# Reading an antibody interface, side chain by side chain

Our target is a bacterial DUF4242 domain-containing protein: MPKYVIERKVPGVGHSTQEEMQKMAQVSNDVLKKLGGEIQWLESFVTDDSIFCIYVAPNEEIVKKHAQMAGFPVDRILKVETVMDPAFSESAIPGQMASKEKTYDKSIRQ

We start from this antibody Fv, with VH and VL each numbered sequentially: VH: EVQLVQSGAEVKKPGASVKVSCKASGYDITLDLMHWVRQAPGQGLEWIGGIRTFFGHPFYRRKFQGRVTMTADTSTSTVYMELSSLRSEDTAVYYCARYDVGLGGFDYWGQGTLVTVSS VL: DVQVTQSPSSLSASVGDRVTITCRSSESITDKYNLNALSWYLHKPGKAPQLLIYEASNRFSGVPDRFSGSGSGTDFTLTISSLQPEDFATYYCQQSFSRPYTFGQGTKVEIK

Every structure and effect on binding here is a model's prediction, not a laboratory measurement.

## 1. VH G102->V

We begin with VH G102->V, which is predicted to be advantageous. The glycine in CDR-H3 hydrogen-bonds through its backbone to target K34. Valine keeps that bond and adds a side chain resting against target D30, probably filling unused space. Hydrogen bonds also appear from the VH V101 backbone to target K34 and from VL Y33 to target E38. We carry the mutation forward.

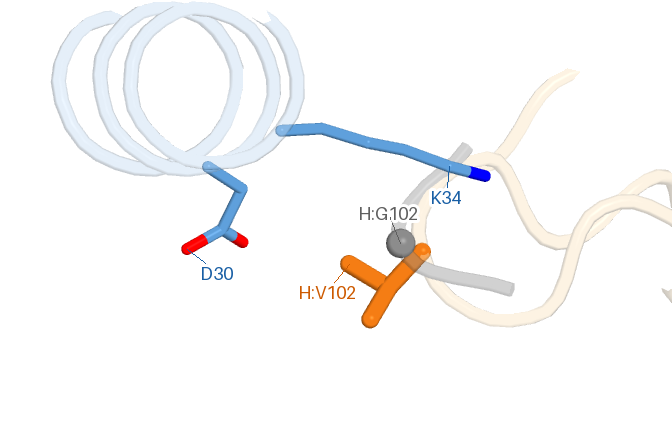
Here is VH G102->V, with the old residue gray, the new one orange, and target D30 and K34 blue. Each close-up shows one of several predicted models, with close polar atoms joined by dashes; the discussion ignores those that don't recur across predictions.

## 2. VH G104->L

VH G104->L is also predicted to be advantageous. Glycine grazes target K34, and leucine only brushes target M69, so the benefit may be indirect. VH V101 shifts from target M69 to V31, and VL L35 settles against target M69, although the hydrogen bonds we just gained disappear. The leucine stays.

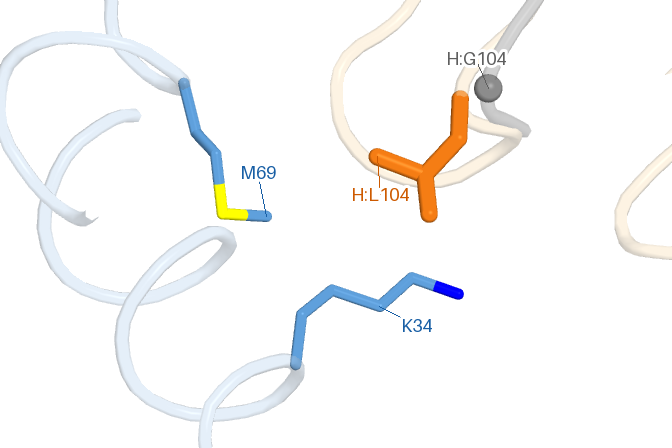
We see VH G104->L beside target K34 and M69.

## 3. VH F55->I/H57->T

The pair VH F55->I/H57->T is predicted to be severely damaging. In the best design so far, VH F55 nestles among target V10, M24, I51, F72 and P73, while VH H57 leans on target F72 and P73. The variant cannot be placed reliably, so its contacts are unknown. This hydrophobic patch may need the rings, but we cannot separate the mutations, and we keep neither.

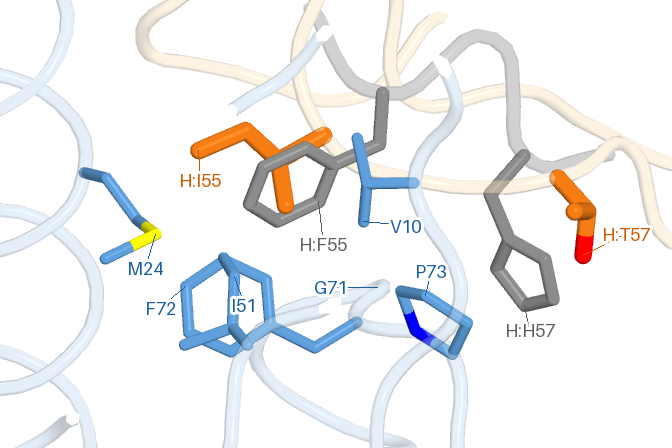
VH F55->I/H57->T appears with target V10, M24, I51, F72 and P73.

## 4. VH L31->F/VL D31->E

Together, VH L31->F/VL D31->E are predicted to be advantageous, and both go forward. The VH leucine touches target K23, whereas phenylalanine spreads across E20, K23 and M24, though VH D28 loses its salt bridge to target K23. Neither acid at VL 31 holds a lasting contact. The broader ring is a plausible explanation, but no variant isolates it.

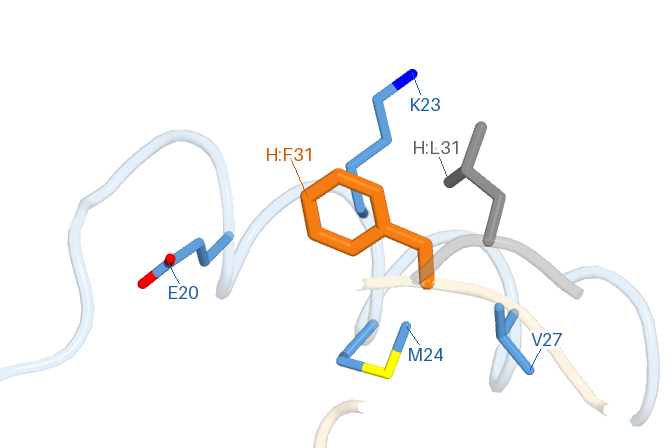
This view shows VH L31->F with target E20, K23, M24 and V27.

## 5. VH F54->S/F55->M

We next see VH F54->S/F55->M, which is predicted to be damaging. Serine gives up the hold of VH F54 on target E20, M21 and M24. Methionine still reaches target V10, M24 and F72, but misses I51 and P73. VH D28 regains its salt bridge while approaching the like-charged target E19. Lost hydrophobic packing is the likely cost, and both phenylalanines remain.

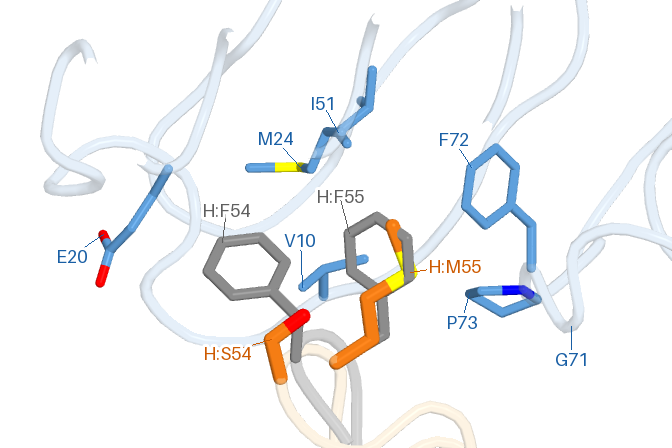
Target V10, E20, M24, I51, F72 and P73 accompany VH F54->S/F55->M.

## 6. VH F54->Y/F59->Y

VH F54->Y/F59->Y is predicted to be strongly damaging, so we leave it behind. VH Y54 gains a hydrogen bond to target S16 but loses M21, while either ring at VH 59 just skims target G71. VH F55 also loses target I51, and VH H57 loses target F72. Perhaps the added hydroxyls unsettle a snug loop, though we cannot say which matters.

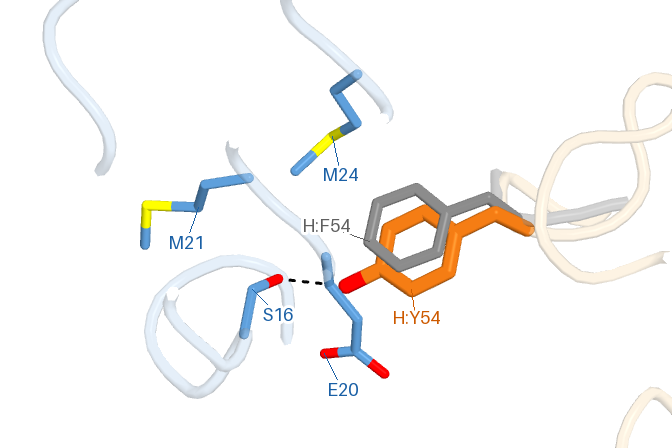
VH F54->Y is drawn with target S16, E20, M21 and M24.

## 7. VH H57->W

For VH H57->W, the predicted effect is highly damaging. Tryptophan retains histidine's contacts with target F72 and P73 and adds G71, so the contacts do not explain the setback. The bulkier ring may fit awkwardly against this target loop. We keep histidine.

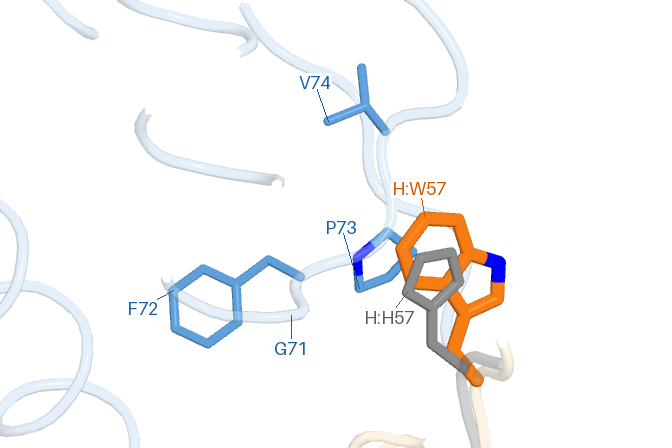
Here VH H57->W sits beside target G71, F72, P73 and V74.

## 8. VL K32->E/R99->Y

VL K32->E/R99->Y is predicted to be tolerated, with no clear gain, so we do not adopt it. Neither charge at VL 32 engages the target steadily. At VL 99, tyrosine does what arginine does, lying against target Q68 and hydrogen-bonding to its backbone, which may be why little changes.

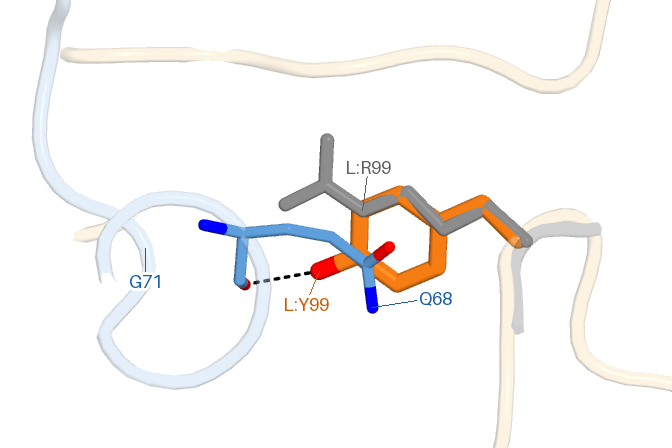
We see VL R99->Y with target Q68 and G71.

## 9. VL K32->N

On its own, VL K32->N is predicted to be neutral. Asparagine, like lysine, finds no lasting partner on the target, suggesting that this side chain contributes little. The best design so far stands.

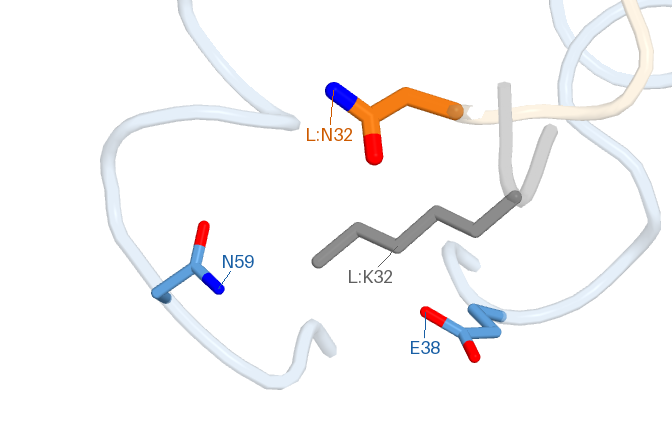
VL K32->N appears with target E38 and N59.

## 10. VH R52->Y

A severely damaging effect is predicted for VH R52->Y. Arginine lies along target V27 and G71 and hydrogen-bonds to the A70 backbone. Tyrosine touches target A70 and G71 but loses that bond and V27. Although the VH D28 salt bridge returns, VH F54, F55 and H57 lose target M21, I51 and F72, respectively. Arginine seems to help seat the whole loop, and we retain it.

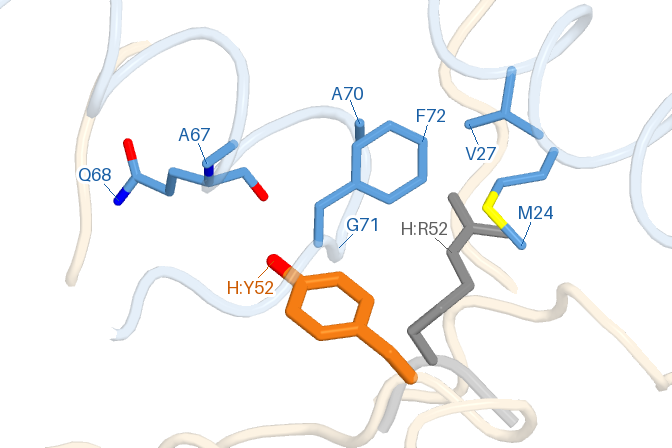
This view places VH R52->Y among target V27, A70, G71 and F72.

## 11. VL S98->V

VL S98->V is predicted to be tolerated, leaving us about where we are. Serine and valine both merely graze target K65, probably too lightly for their polarity to matter. Serine stays.

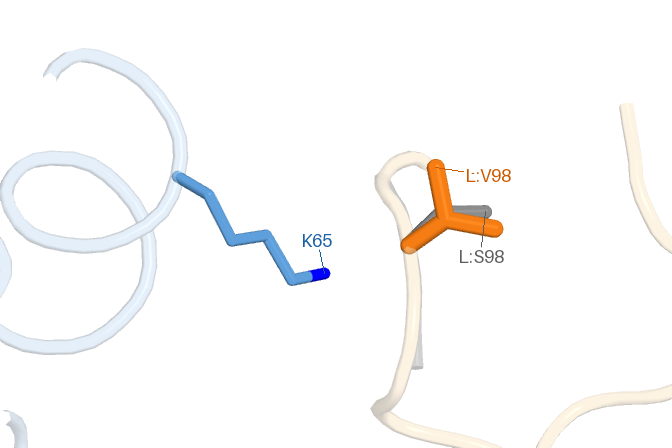
VL S98->V is shown beside target K65.

## 12. VL R99->L

With VL R99->L, predicted binding is essentially unchanged. Leucine still rests against target Q68 but cannot make arginine's hydrogen bond to its backbone. That bond therefore looks dispensable, while all the side chains we have seen here supply the packing. We stay with arginine.

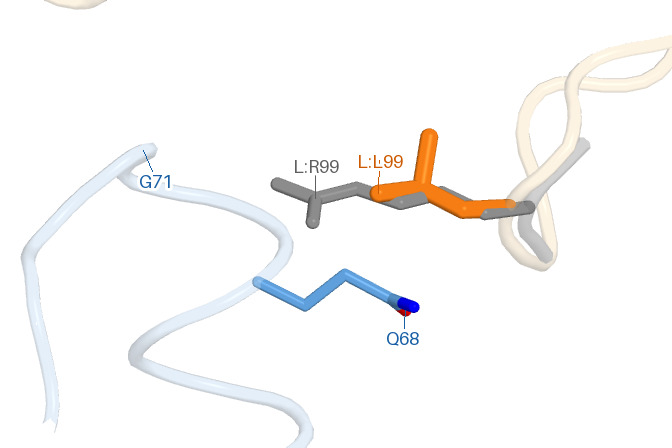
Target Q68 and G71 are drawn next to VL R99->L.

## 13. VH F55->D/H57->A

The combination VH F55->D/H57->A is predicted to be severely damaging, and we discard it. No dependable bound arrangement emerges. Aspartate would bring a charge to the hydrophobic patch around target V10, M24 and I51, while alanine would remove the ring covering target F72 and P73. Either could contribute.

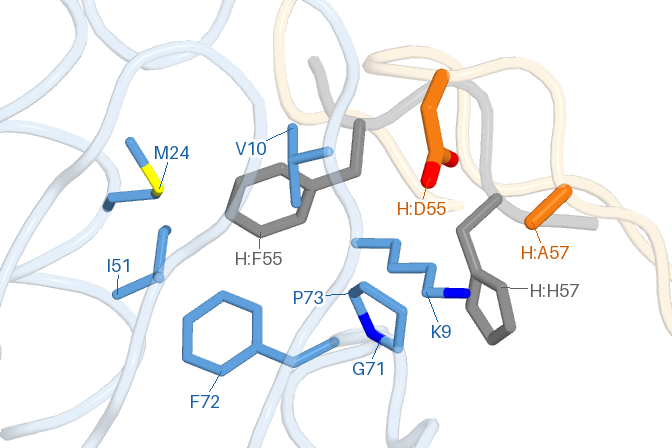
Here is VH F55->D/H57->A with target V10, M24, I51, F72 and P73.

## 14. VH P58->A/VL I29->L

VH P58->A/VL I29->L is predicted to be advantageous and becomes the best design so far. Neither position touches the target consistently, before or after, so contacts offer no explanation. Removing proline might relax CDR-H2, or leucine might adjust CDR-L1, but both ideas are conjecture.

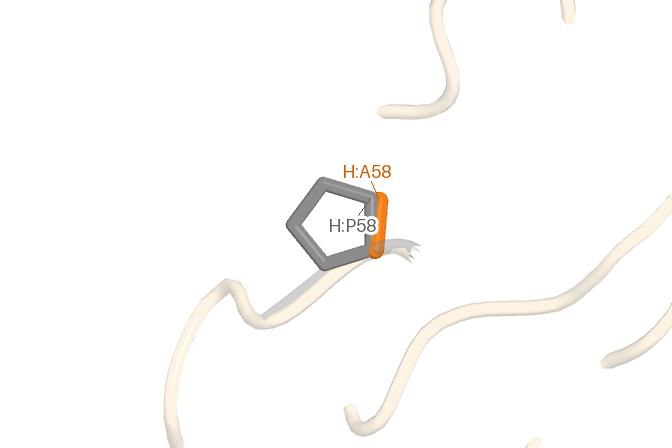
VH P58->A appears with no target residue near enough to draw.

## 15. VL S98->V

On this updated background, VL S98->V is again predicted to be tolerated without benefit. Both side chains make only glancing contact with target K65, consistent with a peripheral role. We keep serine.

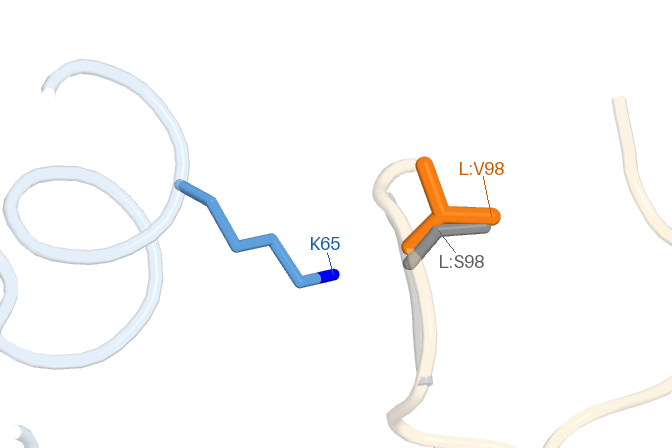
We see VL S98->V alongside target K65.

## 16. VH R52->F

VH R52->F is predicted to be strongly damaging and is set aside. Phenylalanine meets target G71 and F72 but forfeits V27 and the bond to the A70 backbone, and VH F54 loses target M21. Restoring the VH D28 salt bridge and bringing VH L33 against target A70 do not compensate. As with tyrosine, a ring apparently cannot replace arginine's reach and hydrogen bonding.

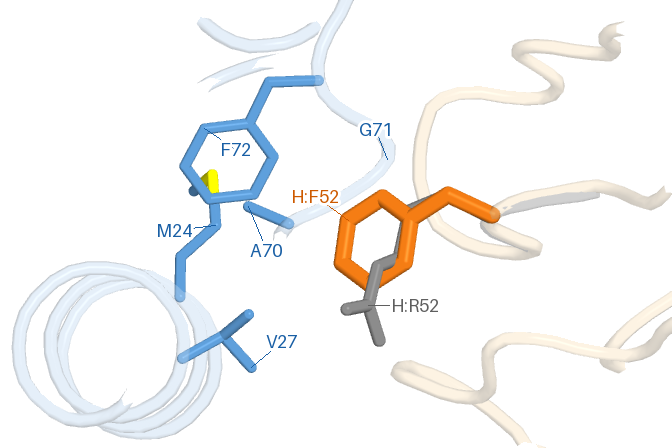
VH R52->F is drawn with target V27, A70, G71 and F72.

## What this target wants

The best design overall carries VH L31->F/P58->A/G102->V/G104->L and VL I29->L/D31->E. It is predicted to be far better than the start, with a confidently modelled interface.

Here is its sequence: VH: EVQLVQSGAEVKKPGASVKVSCKASGYDITFDLMHWVRQAPGQGLEWIGGIRTFFGHAFYRRKFQGRVTMTADTSTSTVYMELSSLRSEDTAVYYCARYDVVLLGFDYWGQGTLVTVSS VL: DVQVTQSPSSLSASVGDRVTITCRSSESLTEKYNLNALSWYLHKPGKAPQLLIYEASNRFSGVPDRFSGSGSGTDFTLTISSLQPEDFATYYCQQSFSRPYTFGQGTKVEIK

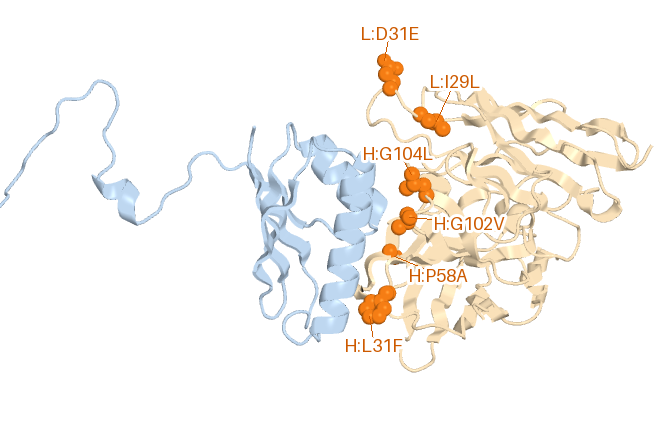
The whole complex shows the target in pale blue, the binder in pale orange, and side chains changed from the start as orange spheres.

Above all, the predictions favor preserving the contact residues of CDR-H2. That means arginine at VH 52 to reach the target A70 backbone, phenylalanines at VH 54 and 55 for the hydrophobic surface around target M24, and histidine at VH 57 against target F72 and P73.

Around that core, they favor hydrophobic side chains over glycine in CDR-H3, where VH V102 and L104 end up against target D30 and K34, respectively. Target K34 also pairs with the acidic VL E55. The ring of VH F31 appears to suit the helix bearing target E20, K23 and M24, though it arrives with a second mutation. VL 32, 98 and 99 accept the substitutions tried without gain.

The predictions disfavor aromatic replacements at VH 52, tryptophan at VH 57, paired tyrosines at VH 54 and 59, and combinations that strip the rings from CDR-H2.